Mutating an antibody Fv against a bacterial histidine kinase

The target is hybrid signal transduction histidine kinase I from Cytophagales, possibly a single domain of it: MESSLAGVRVLIVDDNTLNLKLFSKLIAKWGAMTATAENGKQAVDMVRQHQENLTPYHVIIMDLQMPVMDGATACRTIREFDQSVVILAASANELLKEEMMLSGFTDCVLKPFDTAQLHEKLIASIT

The starting Fv, numbered sequentially along each chain, is: VH: EVQLVESGGGLVQPGRSLRLSCTASGFTFSIYFMSWVRQAPGKGLEWVAEIENGNPEPHTEYAESVKGRFTISRDDSKSIVYLQMNSLRTEDTALYYCTRDDVYPDSSGRRAGLYLDVWGKGTTVTVSS VL: DIQMTQSPSSVSASVGDRVTITCRASQSISSLSNWYQQKPGKAPKLLIYAASNLQSGVPSRFSGSGSGTDFTLTISSLQPEDFASYFCQQYGVTSYTFGGGTKVEME

Co-folded model of the target and the binder:
Amino acid sequence: MESSLAGVRVLIVDDNTLNLKLFSKLIAKWGAMTATAENGKQAVDMVRQHQENLTPYHVIIMDLQMPVMDGATACRTIREFDQSVVILAASANELLKEEMMLSGFTDCVLKPFDTAQLHEKLIASIT
Amino acid sequence: EVQLVESGGGLVQPGRSLRLSCTASGFTFSIYFMSWVRQAPGKGLEWVAEIENGNPEPHTEYAESVKGRFTISRDDSKSIVYLQMNSLRTEDTALYYCTRDDVYPDSSGRRAGLYLDVWGKGTTVTVSS
Amino acid sequence: DIQMTQSPSSVSASVGDRVTITCRASQSISSLSNWYQQKPGKAPKLLIYAASNLQSGVPSRFSGSGSGTDFTLTISSLQPEDFASYFCQQYGVTSYTFGGGTKVEME
Repeated sequence: MESSLAGVRVLIVDDNTLNLKLFSKLIAKWGAMTATAENGKQAVDMVRQHQENLTPYHVIIMDLQMPVMDGATACRTIREFDQSVVILAASANELLKEEMMLSGFTDCVLKPFDTAQLHEKLIASIT
Repeated sequence: EVQLVESGGGLVQPGRSLRLSCTASGFTFSIYFMSWVRQAPGKGLEWVAEIENGNPEPHTEYAESVKGRFTISRDDSKSIVYLQMNSLRTEDTALYYCTRDDVYPDSSGRRAGLYLDVWGKGTTVTVSS
Repeated sequence: DIQMTQSPSSVSASVGDRVTITCRASQSISSLSNWYQQKPGKAPKLLIYAASNLQSGVPSRFSGSGSGTDFTLTISSLQPEDFASYFCQQYGVTSYTFGGGTKVEME
């Protein structure tokens, strides 16, 4: 698992700062460069900035229920200017495939994260 | 062997500055968060600052007692974490430990623990007139 | 910040005694508390993470319990090497906060 995400830029979006810290530390141990956002608006702004600066994120882990701008709205907004970035919905419940497609999510990850599940989803996202 | 070795401590007057260094070895430094924790003589432990892994602009967090005065930074090419301490006060007198922050997922996939798993021996900072 | 109130500040005990140390968080932190052991002149060492999980290499006489605001470290039968100071530590928010410590001394 060490270095399996070397060179990958991951954006983690969650309004719970402890979740941001937990995910950042875990994903960093797999070699990824991690960044965090506390709501959907911050996430959209960061994705746009990094695309313009030619340092785009490879994967976004997007919590669904957040204040200011929720994950589904953030995902739809990102899809207005980036059709290809991998966006994984983070949810306490499984999402129907139709719901993910309507919002533009690539796949989903259940919370609380199983470490092996999270790693497999991230690896699949960059293959 | 995983090791953290602190240096740069000493005797300084209030209002002056000091920079601590912590040299890491025996592990892949660039993928770990790092912290400083201090312990005043005969007192308990106080977390001081944390820096995220080797991002060009890694996120930092500070205890309220040092915010605005202390700056944590890292140089991944040298495997060193720094603590720049400005406007030192007598209450900053302590043994300063460098620590490695870690996340421990158990084999059953339960919630990860956040803890300070590797500690140096510390370097002493004395702030007095 | 979350305050961790640790008690007692010291306890005198003999080899073989059961020792119980408590911490109370100023607000609920679920199970997000750790315990560290510090021997004189040494750096702290992690004993227990996430309230009740023993770190590798820690003897089974150490146990932790608690959730919410009240946390307990128990040493079921004190050994000579257990005379030390013990600290709880919360990580329920982005900052860490330690309890004031408990010194376990030989009676």

Nothing here is measured: every structure and every effect on binding is a computed prediction.

After light Y96→Q, the binder is predicted to hold the target more loosely than the starting design, which serves as the template. In CDR-L3, the tyrosine hydrogen-bonds to target K25, a helix residue. The mutant cannot be placed reliably on the target. Glutamine can also form hydrogen bonds, so the ring's reach or bulk may be what is missing. The tyrosine stays.

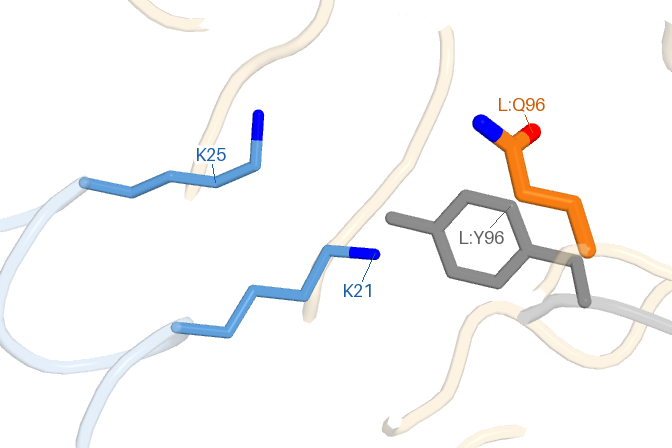
Light Y96→Q, with the old side chain gray, the new one orange, and target K21 and K25 blue. Only one of the repeated predictions is pictured each time, with dashes for its possible hydrogen bonds; the discussion ignores those that don't recur across predictions.

The next mutant carries heavy G109→A and is predicted to bind about as tightly as the template. This CDR-H3 glycine only grazes target F113 and D114, whereas alanine rests against target D114 and T115 and hydrogen-bonds to T115 through its backbone. The added contacts bring no clear benefit, and the mutation is not kept.

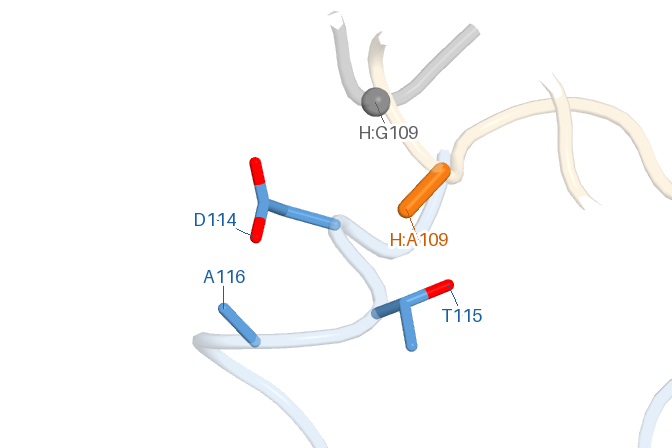
Heavy G109→A beside target D114, T115 and A116.

For heavy Y32→L, the prediction is essentially no change from the template. The CDR-H1 tyrosine lies against target K29, while leucine finds no lasting contact. Elsewhere, heavy T28 loses its hydrogen bond to target E2 and light L32 leaves target L18, but the heavy G109 backbone gains a hydrogen bond to target T115. These shifts may offset one another. The template is unchanged.

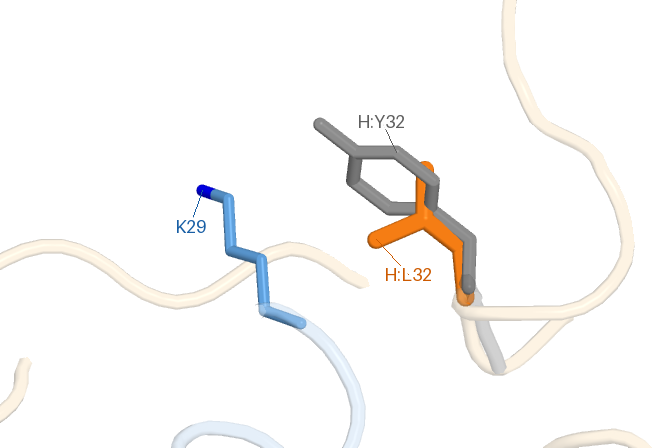
Heavy Y32→L beside target K29.

Computationally, the mutant carrying heavy N55→Y binds comparably to the template. The CDR-H2 asparagine hydrogen-bonds to the backbone of target T34. Tyrosine bonds to that residue backbone to backbone, adds a hydrogen bond to the target T55 backbone, and lies against target R9, M33, H50 and Y57. A wider footprint need not make a better design, and the asparagine remains.

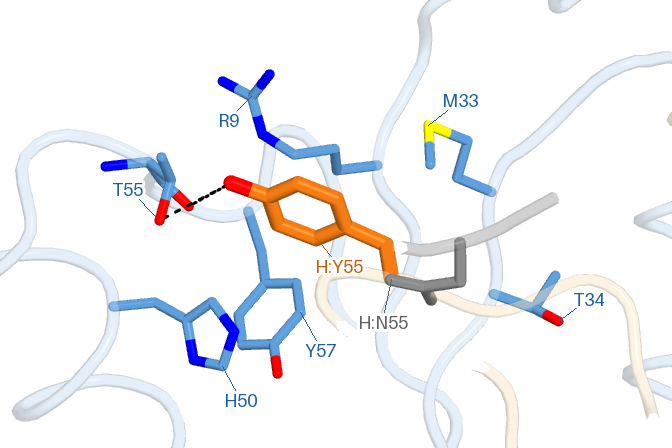
Heavy N55→Y among target R9, M33, T34, H50, T55 and Y57, with the old binder superimposed on the new pose.

The heavy F33→Y mutation leaves predicted affinity about where it was. Phenylalanine sits against target S24 and K25. Tyrosine keeps the K25 contact and hydrogen-bonds to S24, while light L32 loses its contact with target L18. The new bond may do little more than repay the cost of taking a hydroxyl out of water. The template keeps phenylalanine.

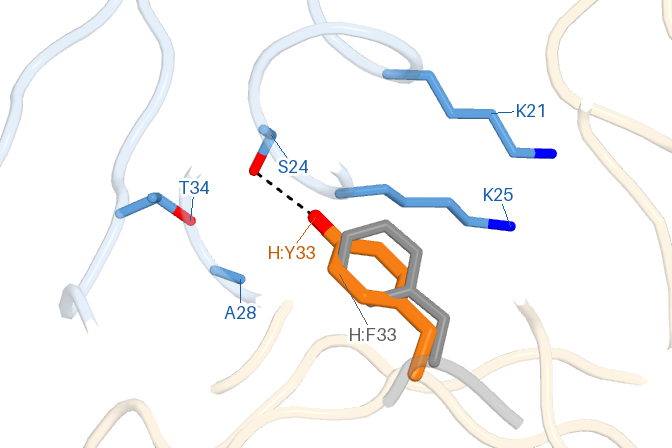
Heavy F33→Y with target K21, S24, K25, A28 and T34.

After heavy D101→G, the binder is expected to grip the target more tightly than the template does. The CDR-H3 aspartate forms a salt bridge with target K25, and glycine makes no persistent contact. However, heavy E52 now lies against that lysine and forms its own salt bridge, and heavy N53 hydrogen-bonds to the target A28 backbone. The salt bridge from heavy E50 to target K21 and the hydrogen bond from light Y96 to target K25 are lost. Removing the aspartate may relieve crowding among the acids around the lysine, or glycine may let the loop settle differently. This mutant becomes the template.

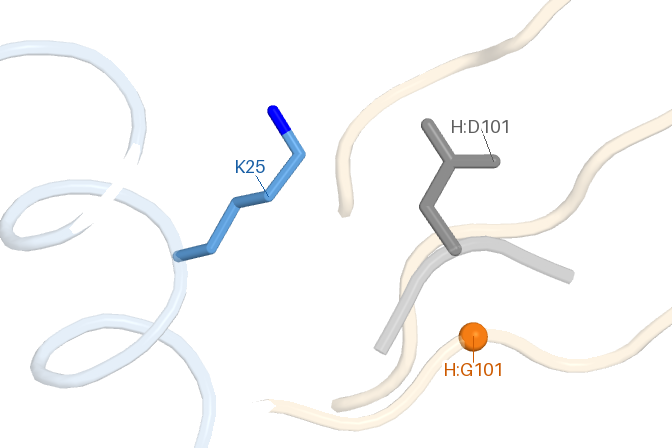
Heavy D101→G beside target K25.

The mutation under evaluation is heavy N53→D, and the result is a far looser predicted binder than the template. The CDR-H2 asparagine touches target A28 and hydrogen-bonds to its backbone. No dependable binding arrangement emerges with aspartate. Its side chain cannot donate a hydrogen bond to a backbone carbonyl, and it adds negative charge next to heavy E52; either could be responsible. The asparagine is retained.

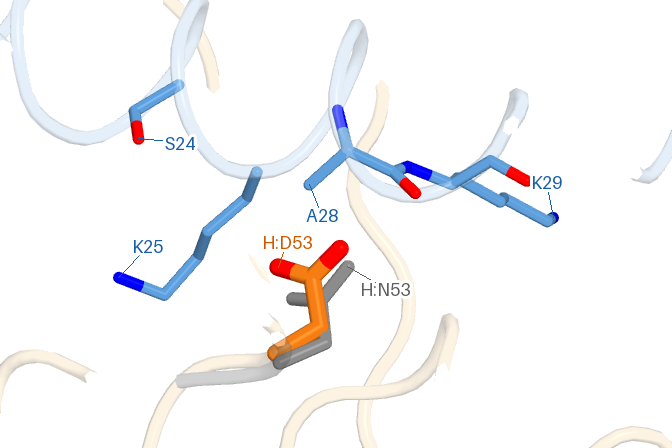
Heavy N53→D near target S24, K25, A28 and K29, with the mutant superimposed on the template's pose.

For light T94→S, predicted binding shows little change from the template. The CDR-L3 threonine now only brushes target K21. Serine hydrogen-bonds to that lysine through its backbone, but light V93 loses contact with target T17. The exchange appears roughly even and is not carried forward.

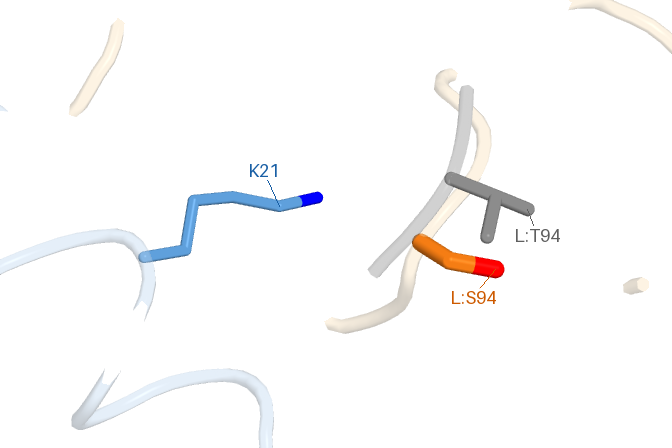
Light T94→S beside target K21.

In the computation, the mutant carrying heavy T28→F binds far less favorably than the template. The CDR-H1 threonine hydrogen-bonds to E2, in a loop of the target. Phenylalanine has no hydroxyl to offer and would put a large nonpolar ring near a charge. That is a plausible cause, although the mutant's placement is too uncertain to confirm it. Threonine stays.

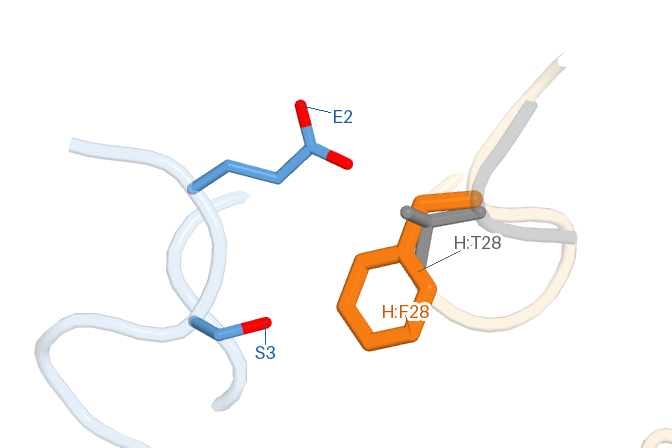
Heavy T28→F near target E2 and S3, with the mutant superimposed on the template's pose.

Within CDR-H3, heavy A112→L increases predicted affinity for the target. Alanine scarcely reaches target L22, whereas leucine nestles against target L22, F23 and L26, a nonpolar patch on the helix that bears K25. Burying this patch probably outweighs the accompanying losses: the hydrogen bond from heavy N53 to target A28, and the contact of heavy L114 with target K21. The mutation joins heavy D101→G in the template.

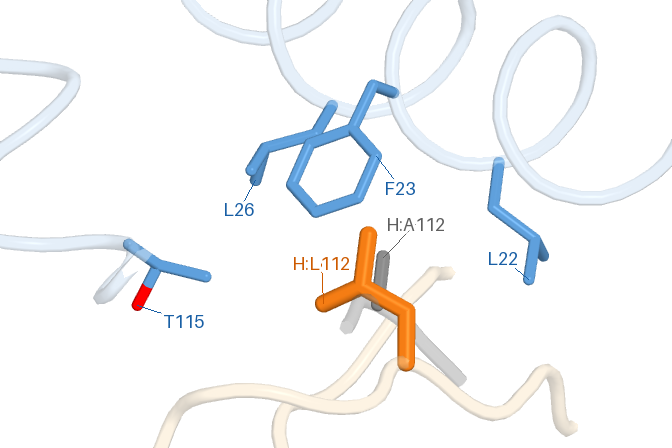
Heavy A112→L with target L22, F23, L26 and T115.

After light V93→L, the modelled binder holds the target about as tightly as the template does. Either residue at this CDR-L3 position touches target L18 and hydrogen-bonds through its backbone to target K21. Leucine also reaches target T17, with no evident advantage, so valine remains.

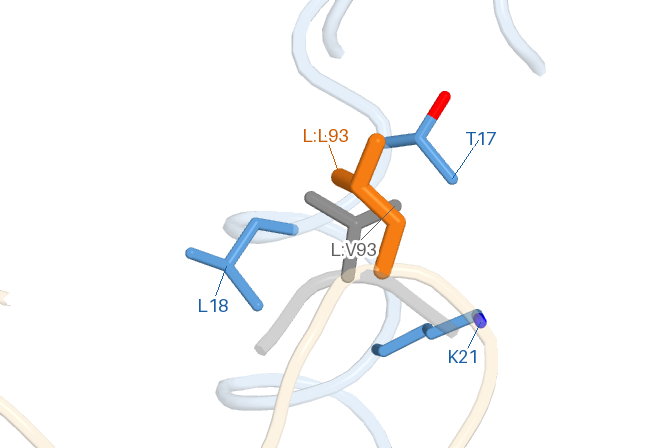
Light V93→L with target T17, L18 and K21.

Heavy D102→R is evaluated next, and the mutant is predicted to bind far more loosely than the template. The CDR-H3 aspartate forms a salt bridge with target K29. With arginine, the model settles on no trustworthy complex. Reversing the charge probably turns attraction to the lysine into repulsion, and the aspartate is kept.

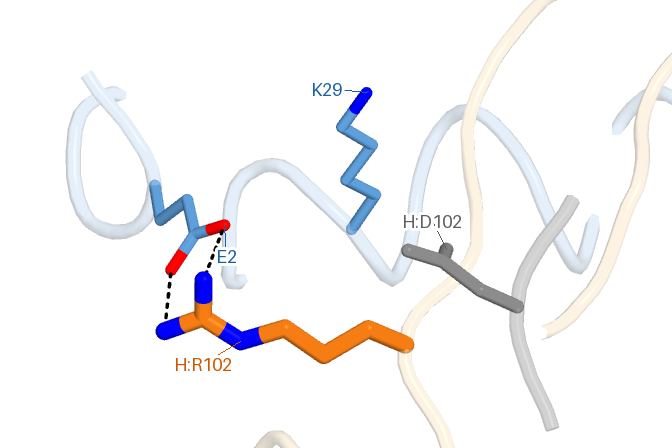
Heavy D102→R near target E2 and K29.

For heavy P105→F, the prediction is a large step down from the template. The proline makes only glancing contact with target T115, and the mutant's position on the target is unresolved, so contacts do not explain the loss. Proline may hold CDR-H3 in shape, or the aromatic ring may not fit. The mutation is set aside.

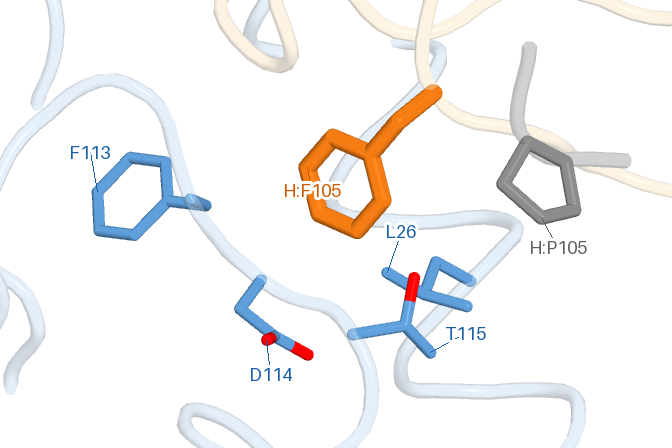
Heavy P105→F with target L26, F113, D114 and T115.

Computationally, the mutant carrying heavy G54→R binds more favorably than the template. The CDR-H2 glycine skims target A28, A32 and T34, and arginine likewise only skims target A32 and M33. Heavy L114 regains its contact with target K21, so the effect may be indirect; the arginine's own contacts do not account for it. The mutation is kept.

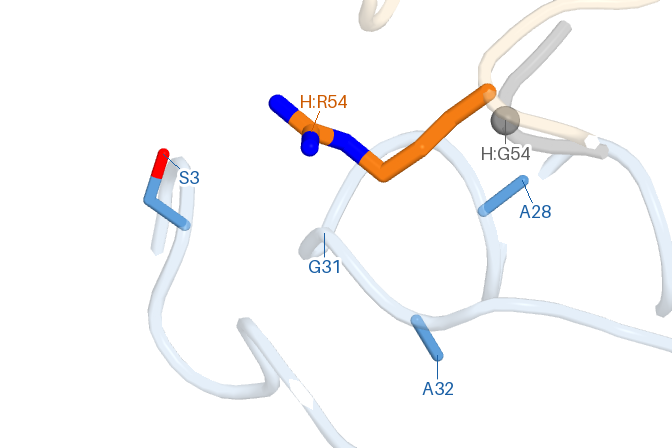
Heavy G54→R near target S3, A28, G31 and A32.

The best design of the series combines heavy G54→R/D101→G/A112→L. It is predicted to bind far better than the starting Fv, with moderate confidence in the modelled interface.

Its sequence is: VH: EVQLVESGGGLVQPGRSLRLSCTASGFTFSIYFMSWVRQAPGKGLEWVAEIENRNPEPHTEYAESVKGRFTISRDDSKSIVYLQMNSLRTEDTALYYCTRGDVYPDSSGRRLGLYLDVWGKGTTVTVSS VL: DIQMTQSPSSVSASVGDRVTITCRASQSISSLSNWYQQKPGKAPKLLIYAASNLQSGVPSRFSGSGSGTDFTLTISSLQPEDFASYFCQQYGVTSYTFGGGTKVEME

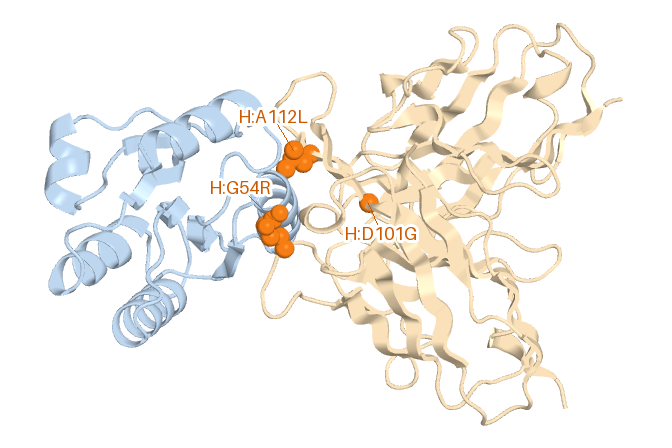
The whole final complex, with the target pale blue, the binder pale orange, and heavy G54→R/D101→G/A112→L as orange spheres.

The predictions favor a binder that meets both the lysines and the nonpolar side chains of the target's helical surface. The lysines call for well-placed acids: heavy E50 and E52 for target K25, and heavy D102 for target K29. Target K21 is met by the backbone of light G92 and V93. More acid is not always better, since glycine is preferred to aspartate at heavy 101. The nonpolar surface calls for leucine at heavy 112, covering target L22, F23 and L26, alongside heavy L114 on target L22 and light Y91 and V93 on target L18.

Around this core, the predictions favor a small hydrogen-bonding residue at heavy 28, neutral asparagine at heavy 53, tyrosine at light 96 and, for less clear reasons, arginine at heavy 54 and proline at heavy 105. They argue against a positive charge at heavy 102, an acid at heavy 53, glutamine at light 96, and phenylalanine at heavy 28 or 105. Extra contacts from heavy 55, heavy 109 or light 93 are tolerated but bring no clear gain in predicted binding.